Interviewer: The site on this Rieske domain-containing protein mixes strands, loops and a little helix, with hydrophobic side chains beside charged ones. How does a nanobody cover the greasy parts while satisfying the polar groups?

The target is: MKNEDRIEVAKLAELAAGESRAFCVRRQPILVCNSGGKIYAVANECSHAFQALEAGRIGAGWIACPAHGTRFDLATGEPLNPPAVENIATFPVEIENGRIFVDVSSIA

The starting nanobody, numbered sequentially like the target, is: EVQLVESGGGLVQPGGSLRLSCAASGFTRIIEDMAWFRQAPGKEREFVAESDRDGNTFYGASVVGRFTMSRDDSKNTVYLQMNSLRAEDTAVYYCAAITRLSPRAIDVYWGQGTLVTVSS

Computed backbone of the complex, before any changes:
């Protein structure tokens, strides 16, 4: 992960299971999620309706879009049910010294 | 089943020392980092110390120079040696294990905590 593409987004102690934190990096909305102790980073936008995902329920490995209920797999970005049919972006994550970093190299 | 068990907490006078232990068991993945956090009454949980896979250690500013983290790989256990203890070090101390599921997913495990009370 290049230093300039490595963005601190949260402290691990501040992101409890079932919680998420929203950020905007390089004009990309990003959501960092804690699903049962597992840390993921995804685009904070449903691929169907462009609704922010941050209000959605987090379950075991998924987040539900609050607009129409599509669940997205947090590891792959894949929609698990209709109406969304396209993946949302996912981003590499790293934890260092109790801080959560996201690799935003994929964002121009 | 994955377990992290902290031990070694107790009551100690200011200026005293304690050694905390955290024994890890049941992990099927390599633990990338072991860390200590603490939570004082009415405060947010804060980072205390971390040891990575290469043995590098890192400390929070409030404890640097007083606390030393070490590990015993033969016992899959990490230790926190706490010297020159102060009343403000009173907290529940939590062990955490950080494992990697994939480049895009990290799994964090927490212990139950061990209470350290620094009081006259």
């Amino acid at each position: 992960m290049k230093n300039e593409d490595r963005i601190e987004v949260a402290k691990l102690a501040e992101l409890a299971a079932g919680e998420s934190r929203a950020f905007c990096v390089r004009r990309q909305p990003i959501l960092v999620c804690n699903s049962g102790g597992k840390i993921y980073a995804v685009a904070n936008e449903c691929s169907h309706a462009f609704q922010a995902l941050e209000a959605g329920r987090i379950g075991a490995g998924w987040i539900a879009c609050p607009a129409h209920g599509t669940r997205f797999d947090l590891a792959t970005g894949e929609p698990l049910n209709p109406p969304a049919v396209e993946n949302i972006a996912t981003f590499p994550v790293e934890i260092e010294n109790g801080r959560i970093f996201v690799d935003v190299s994929s964002i121009a | 089943e994955v377990q992290l068990v902290e031990s070694g907490g107790g009551l100690v006078q200011p200026g005293g020392s304690l050694r905390l232990s955290c024994a890890a068991s049941g992990f099927t993945r390599i633990i990338e980092d072991m860390a200590w956090f603490r939570q004082a009454p009415g405060k947010e949980r804060e980072f205390v110390a971390e040891s990575d896979r290469d043995g590098n250690t890192f400390y929070g500013a409030s404890v640097v120079g007083r606390f030393t983290m070490s590990r015993d790989d033969s016992k899959n256990t990490v230790y926190l040696q706490m010297n020159s203890l102060r009343a403000e070090d009173t907290a529940v101390y939590y062990c955490a294990a950080i494992t990697r599921l994939s480049p895009r997913a990290i799994d964090v495990y927490w212990g139950q905590g061990t209470l350290v009370t620094v009081s006259s």

Designer: It starts with CDR3 hydrogen bonded to the target's backbone, while CDR2 and the framework add contacts nearby. All structures and binding changes here are computed predictions, not experimental observations.

Interviewer: The first trial is I106V+V108T, in CDR3. I106 shares a backbone hydrogen bond with target I39 and touches V93, E94 and I95. V108 bonds likewise with target G37 and rests on L12.

Designer: It ranks far lower, with no reliable binding pose. A hydroxyl beside target L12 may be unwelcome, but the edits' effects are entangled.

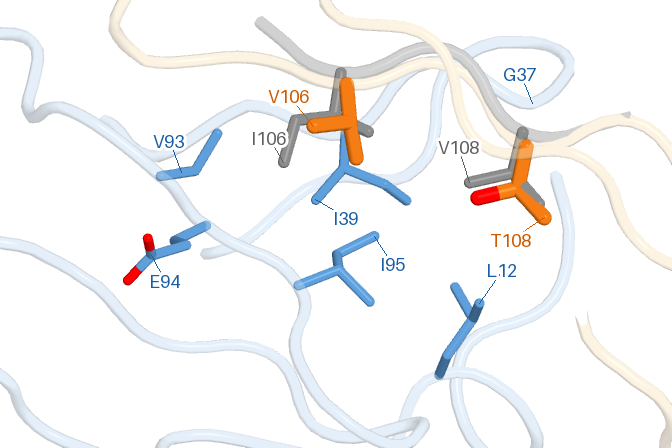
I106V+V108T overlaid on the earlier pose near target L12, I39 and I95, with old side chains gray, new ones orange and target residues blue. The close-ups each come from a single predicted structure, whose polar contacts are dashed; the text follows the consensus of the predictions, so the two can differ.

Interviewer: What about D33M? In CDR1, D33 only grazes target I95.

Designer: Computed binding goes up, so this becomes the baseline. M33 still hardly reaches I95, but binder F47 adds contact with target G98, and binder E50 with N97. Removing a charge near a hydrophobic patch may help.

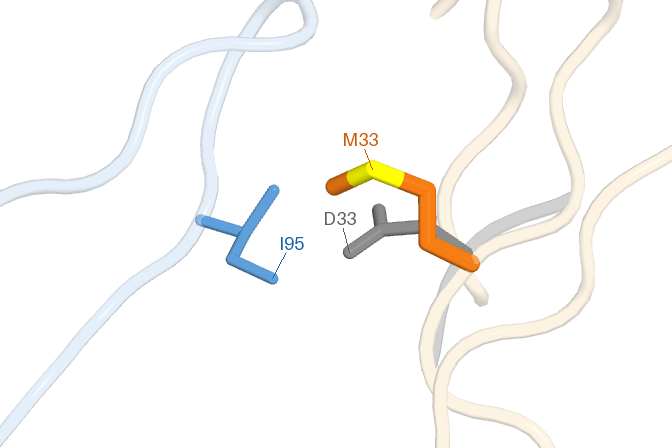
D33M beside target I95.

Interviewer: Next is R104Y. In CDR3, R104 hydrogen bonds to target T90 and lies across T90, F91 and P92.

Designer: The ranking holds level, and R104 stays. Tyrosine covers the same loop without the hydrogen bond, suggesting that coverage matters more than charge.

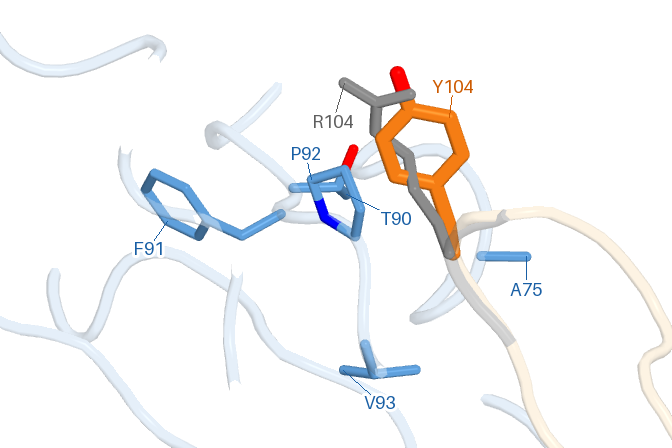
R104Y at target T90, F91 and P92.

Interviewer: And F58L+R100Q? CDR2's F58 leans on target N97, and CDR3's R100 hydrogen bonds to the backbone of target V93.

Designer: That is a predicted loss. L58 moves to target E96, while Q100 merely brushes V93. The missing hydrogen bond is one plausible cause.

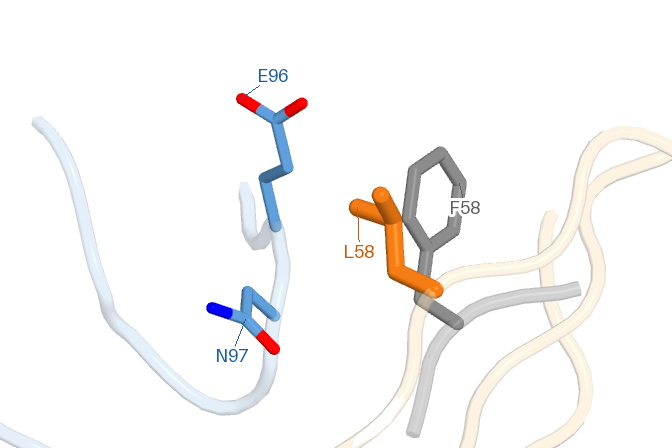
F58L near target E96 and N97.

Interviewer: Take P103G+D107E, both in CDR3. P103 has a backbone hydrogen bond with target V93, and D107 a salt bridge with target K38.

Designer: Computed binding is essentially unchanged, so neither is kept. G103 loses steady contact, but binder R104 takes over the V93 bond and E107 preserves the bridge, which probably explains the tolerance.

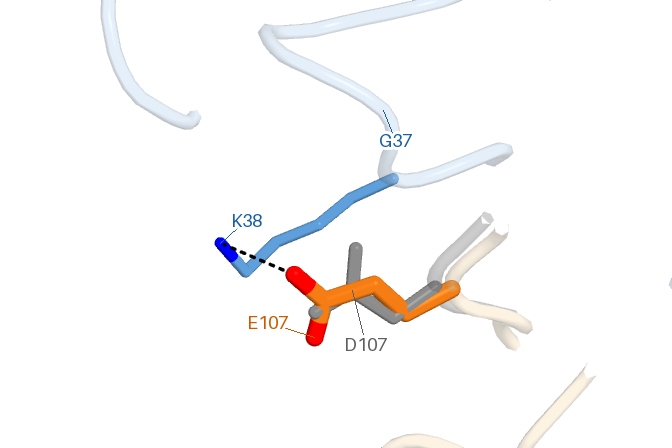
D107E beside target G37 and K38.

Interviewer: How about A105T+I106M? CDR3's A105 sits against target Y40, and I106 against V93, E94 and I95.

Designer: This is expected to be a weaker binder. Both replacements keep their partners, but binder P103 loses its bond to target V93. The altered shapes may nudge the loop out of place.

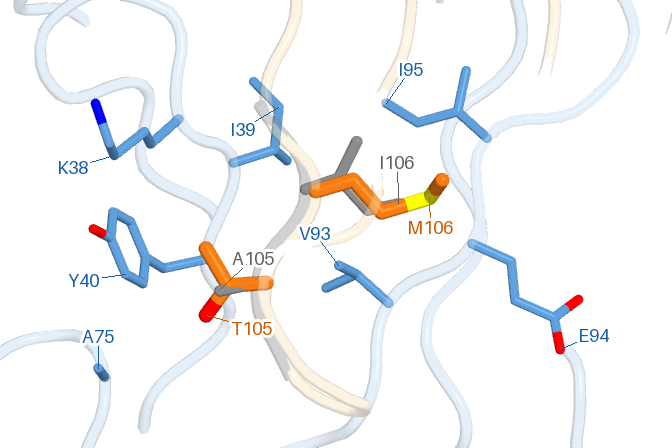
A105T+I106M near target Y40, V93 and I95.

Interviewer: Then P103Y+D107T, at the residues bonded to target V93 and K38.

Designer: Computed binding falls sharply. Y103 touches target P92 without the V93 bond, and T107 touches K38 without a salt bridge. Losing both polar links together may be the cost.

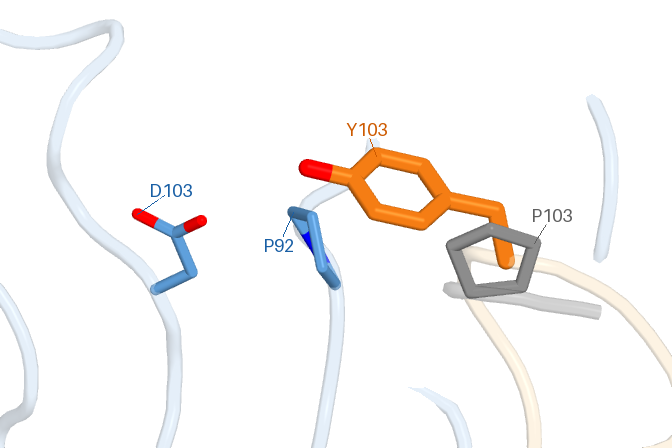
P103Y near target P92 and the target's own D103.

Interviewer: R100A+D107S changes the arginine bonded to target V93 and the aspartate paired with K38.

Designer: It ranks much lower, and no dependable pose emerges. Alanine has no side-chain hydrogen bond donor and serine no charge, so two anchors may be gone.

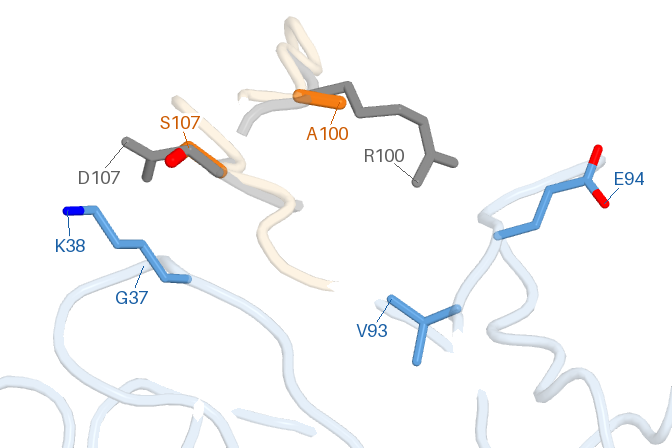
R100A+D107S near target K38 and V93.

Interviewer: What of A105W+D107A, where the old residues meet target Y40 and K38?

Designer: The predicted loss is large, with the pose again uncertain. Tryptophan may crowd Y40, and alanine offers K38 no polar partner. Either could be responsible.

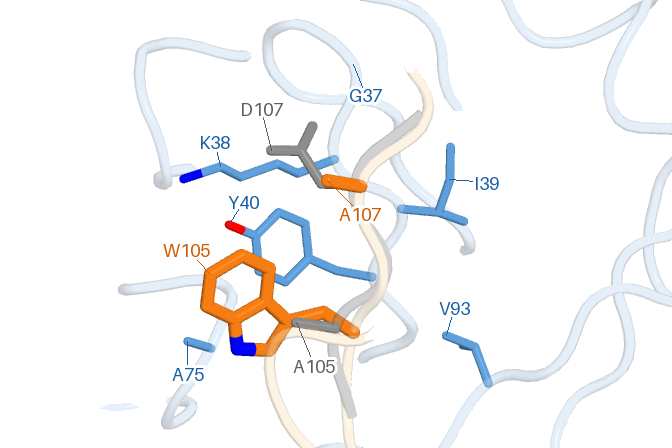
A105W+D107A near target K38 and Y40.

Interviewer: Now E50Y+I106V. CDR2's E50 hydrogen bonds to the backbone of target N97, while I106 lies along target V93 to I95.

Designer: This ranks far below the baseline and has no trustworthy pose. A bulky ring might disrupt the N97 contact, though this pair cannot establish that.

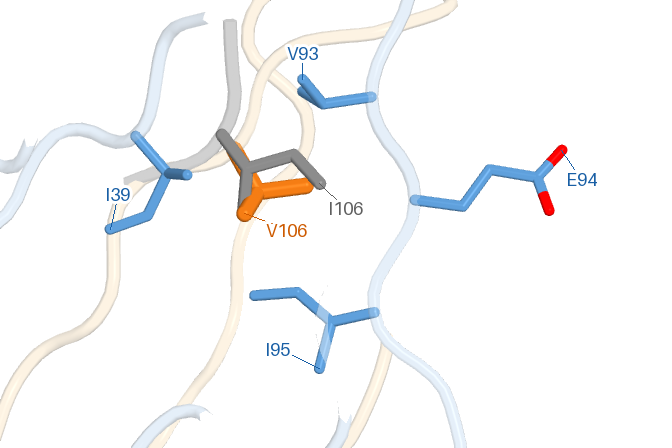
I106V overlaid on the earlier pose near target I39, V93 and I95.

Interviewer: Consider P103L+R104Y. P103 bonds to target V93, and R104 covers T90 to P92.

Designer: It is expected to be a stronger binder, and both edits join the baseline. L103 keeps the V93 bond and adds contact with target P92, while Y104 covers the loop. R104Y alone is neutral, so leucine's extra packing probably matters, perhaps in partnership with tyrosine.

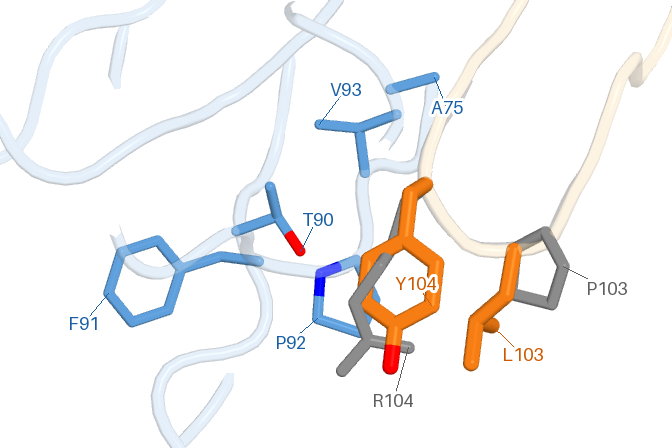
P103L+R104Y against target T90 to V93.

Interviewer: What does I106V do alone, given I106's contacts with target I39, V93, E94 and I95?

Designer: The ranking hardly moves, so the baseline stands. Valine gives up only E94, apparently a dispensable contact. That points to V108T and E50Y in the earlier predicted losses, although the baseline differs.

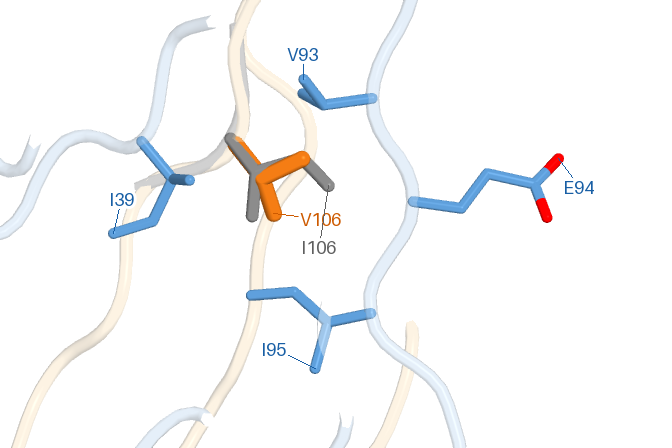
I106V near target I39, V93, E94 and I95.

Interviewer: And L101G? In CDR3, L101 rests against target K38.

Designer: Computed binding drops steeply. Glycine makes no lasting contact, and binder R29 now sits near K38, positive against positive. Leucine probably covers the lysine's hydrocarbon stem and steadies the loop.

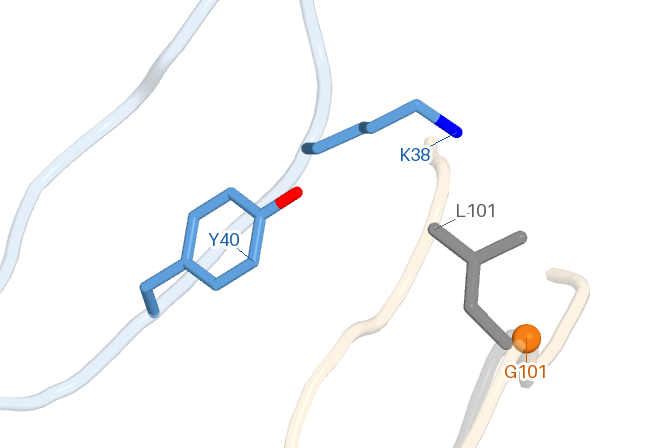
L101G near target K38 and Y40.

Interviewer: Next, F58S+I106V. F58 touches target N97, and I106 the strand from V93 to I95.

Designer: It ranks higher, and both edits are carried forward. S58 hydrogen bonds to N97, while V106 keeps its backbone bond to target I39 and also packs against it. With I106V neutral alone, the likely source is serine's polar match to asparagine.

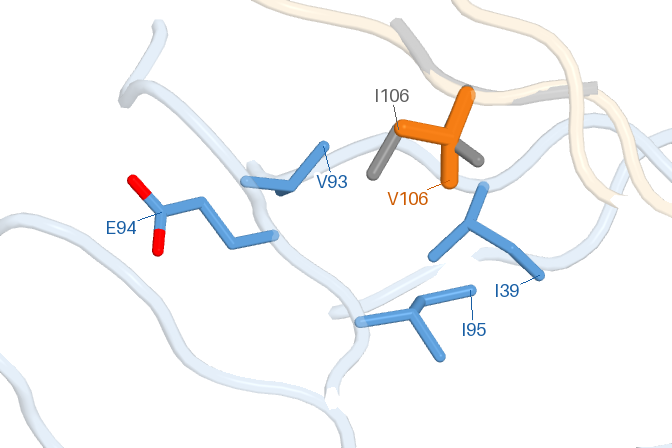
I106V among target I39, V93 and I95.

Interviewer: How does Y104V+D107Q fare? Y104 covers target T90 to P92, and D107 pairs with K38.

Designer: There is no clear predicted change, and neither is kept. V104 trades target T90 for A75, and binder L103 loses its V93 bond. Q107 lacks the salt bridge but hydrogen bonds to the backbone of target G36 and G37, which may compensate.

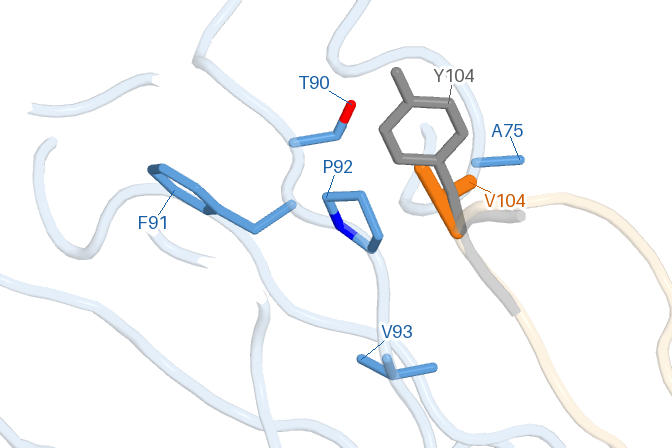
Y104V near target A75, F91 and P92.

Interviewer: Then R100N+V106F. R100 bonds to target V93, and V106 nestles among I39, V93 and I95.

Designer: It is expected to be a much weaker binder. N100 loses that bond, and binder L101 leaves target K38. F106 keeps valine's partners, so suspicion falls on the shorter residue at 100, though crowding by the ring remains possible.

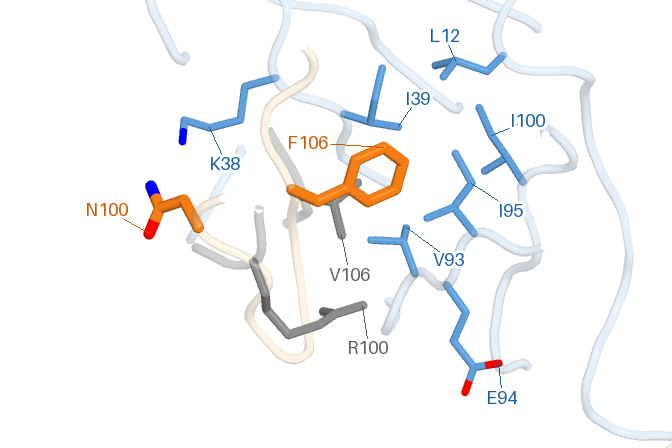
R100N+V106F near target K38, I39, V93 and I95.

Interviewer: And M33L+V108H? M33 skims target I95, while V108 touches L12 and bonds to G37.

Designer: The predicted loss is large, with no convincing pose. Like threonine, histidine brings polarity beside target L12, but M33L could contribute too.

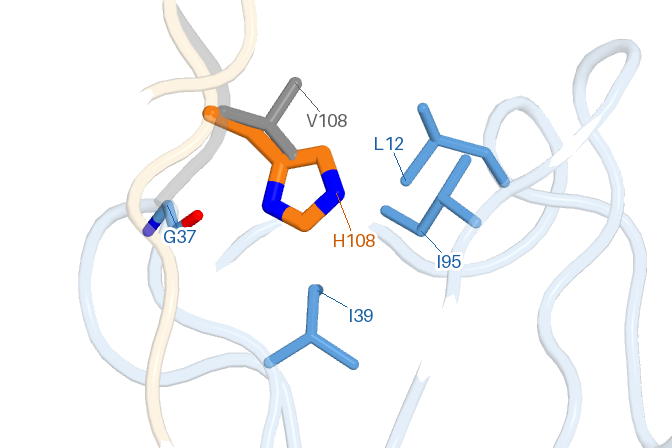
V108H overlaid on the earlier pose near target L12 and G37.

Interviewer: Which design is best overall?

Designer: D33M+F58S+P103L+R104Y+I106V ranks far higher than the start, with a confidently predicted interface. Its sequence is: EVQLVESGGGLVQPGGSLRLSCAASGFTRIIEMMAWFRQAPGKEREFVAESDRDGNTSYGASVVGRFTMSRDDSKNTVYLQMNSLRAEDTAVYYCAAITRLSLYAVDVYWGQGTLVTVSS

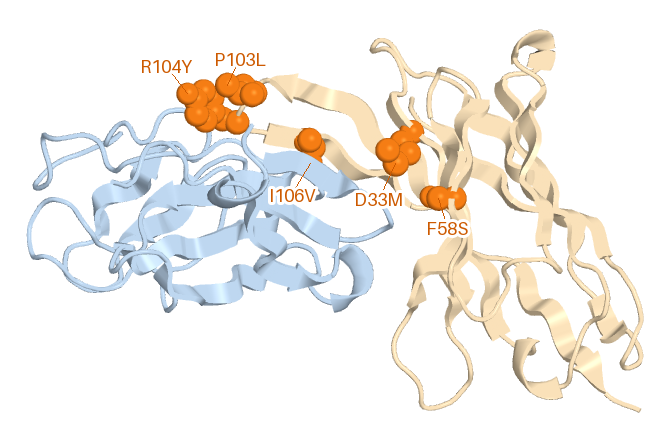
The final complex, with the target pale blue, the binder pale orange and changed side chains as orange spheres.

Interviewer: So what does this target want from a binder?

Designer: The predictions favor a CDR3 whose backbone at 103, 106 and 108 bonds to target V93, I39 and G37. On the binder, they favor leucine at 101 and 103, tyrosine alongside at 104, alanine at 105, valine or isoleucine at 106, and valine at 108. R100 appears to be an anchor, and 107 accepts aspartate, glutamate or glutamine, which can make polar links around target K38.

Outside CDR3, they favor methionine at 33, and glutamate at 50 and serine at 58 facing target N97. Framework F37, R45, F47 and W110 cover target L12, A13, N97 and G98.

The clearest thing to avoid is glycine at 101. Shorter residues at 100, small uncharged ones at 107, polar ones at 108 and bulky rings at 50, 105 or 106 also look unfavorable, though that evidence comes only from paired edits.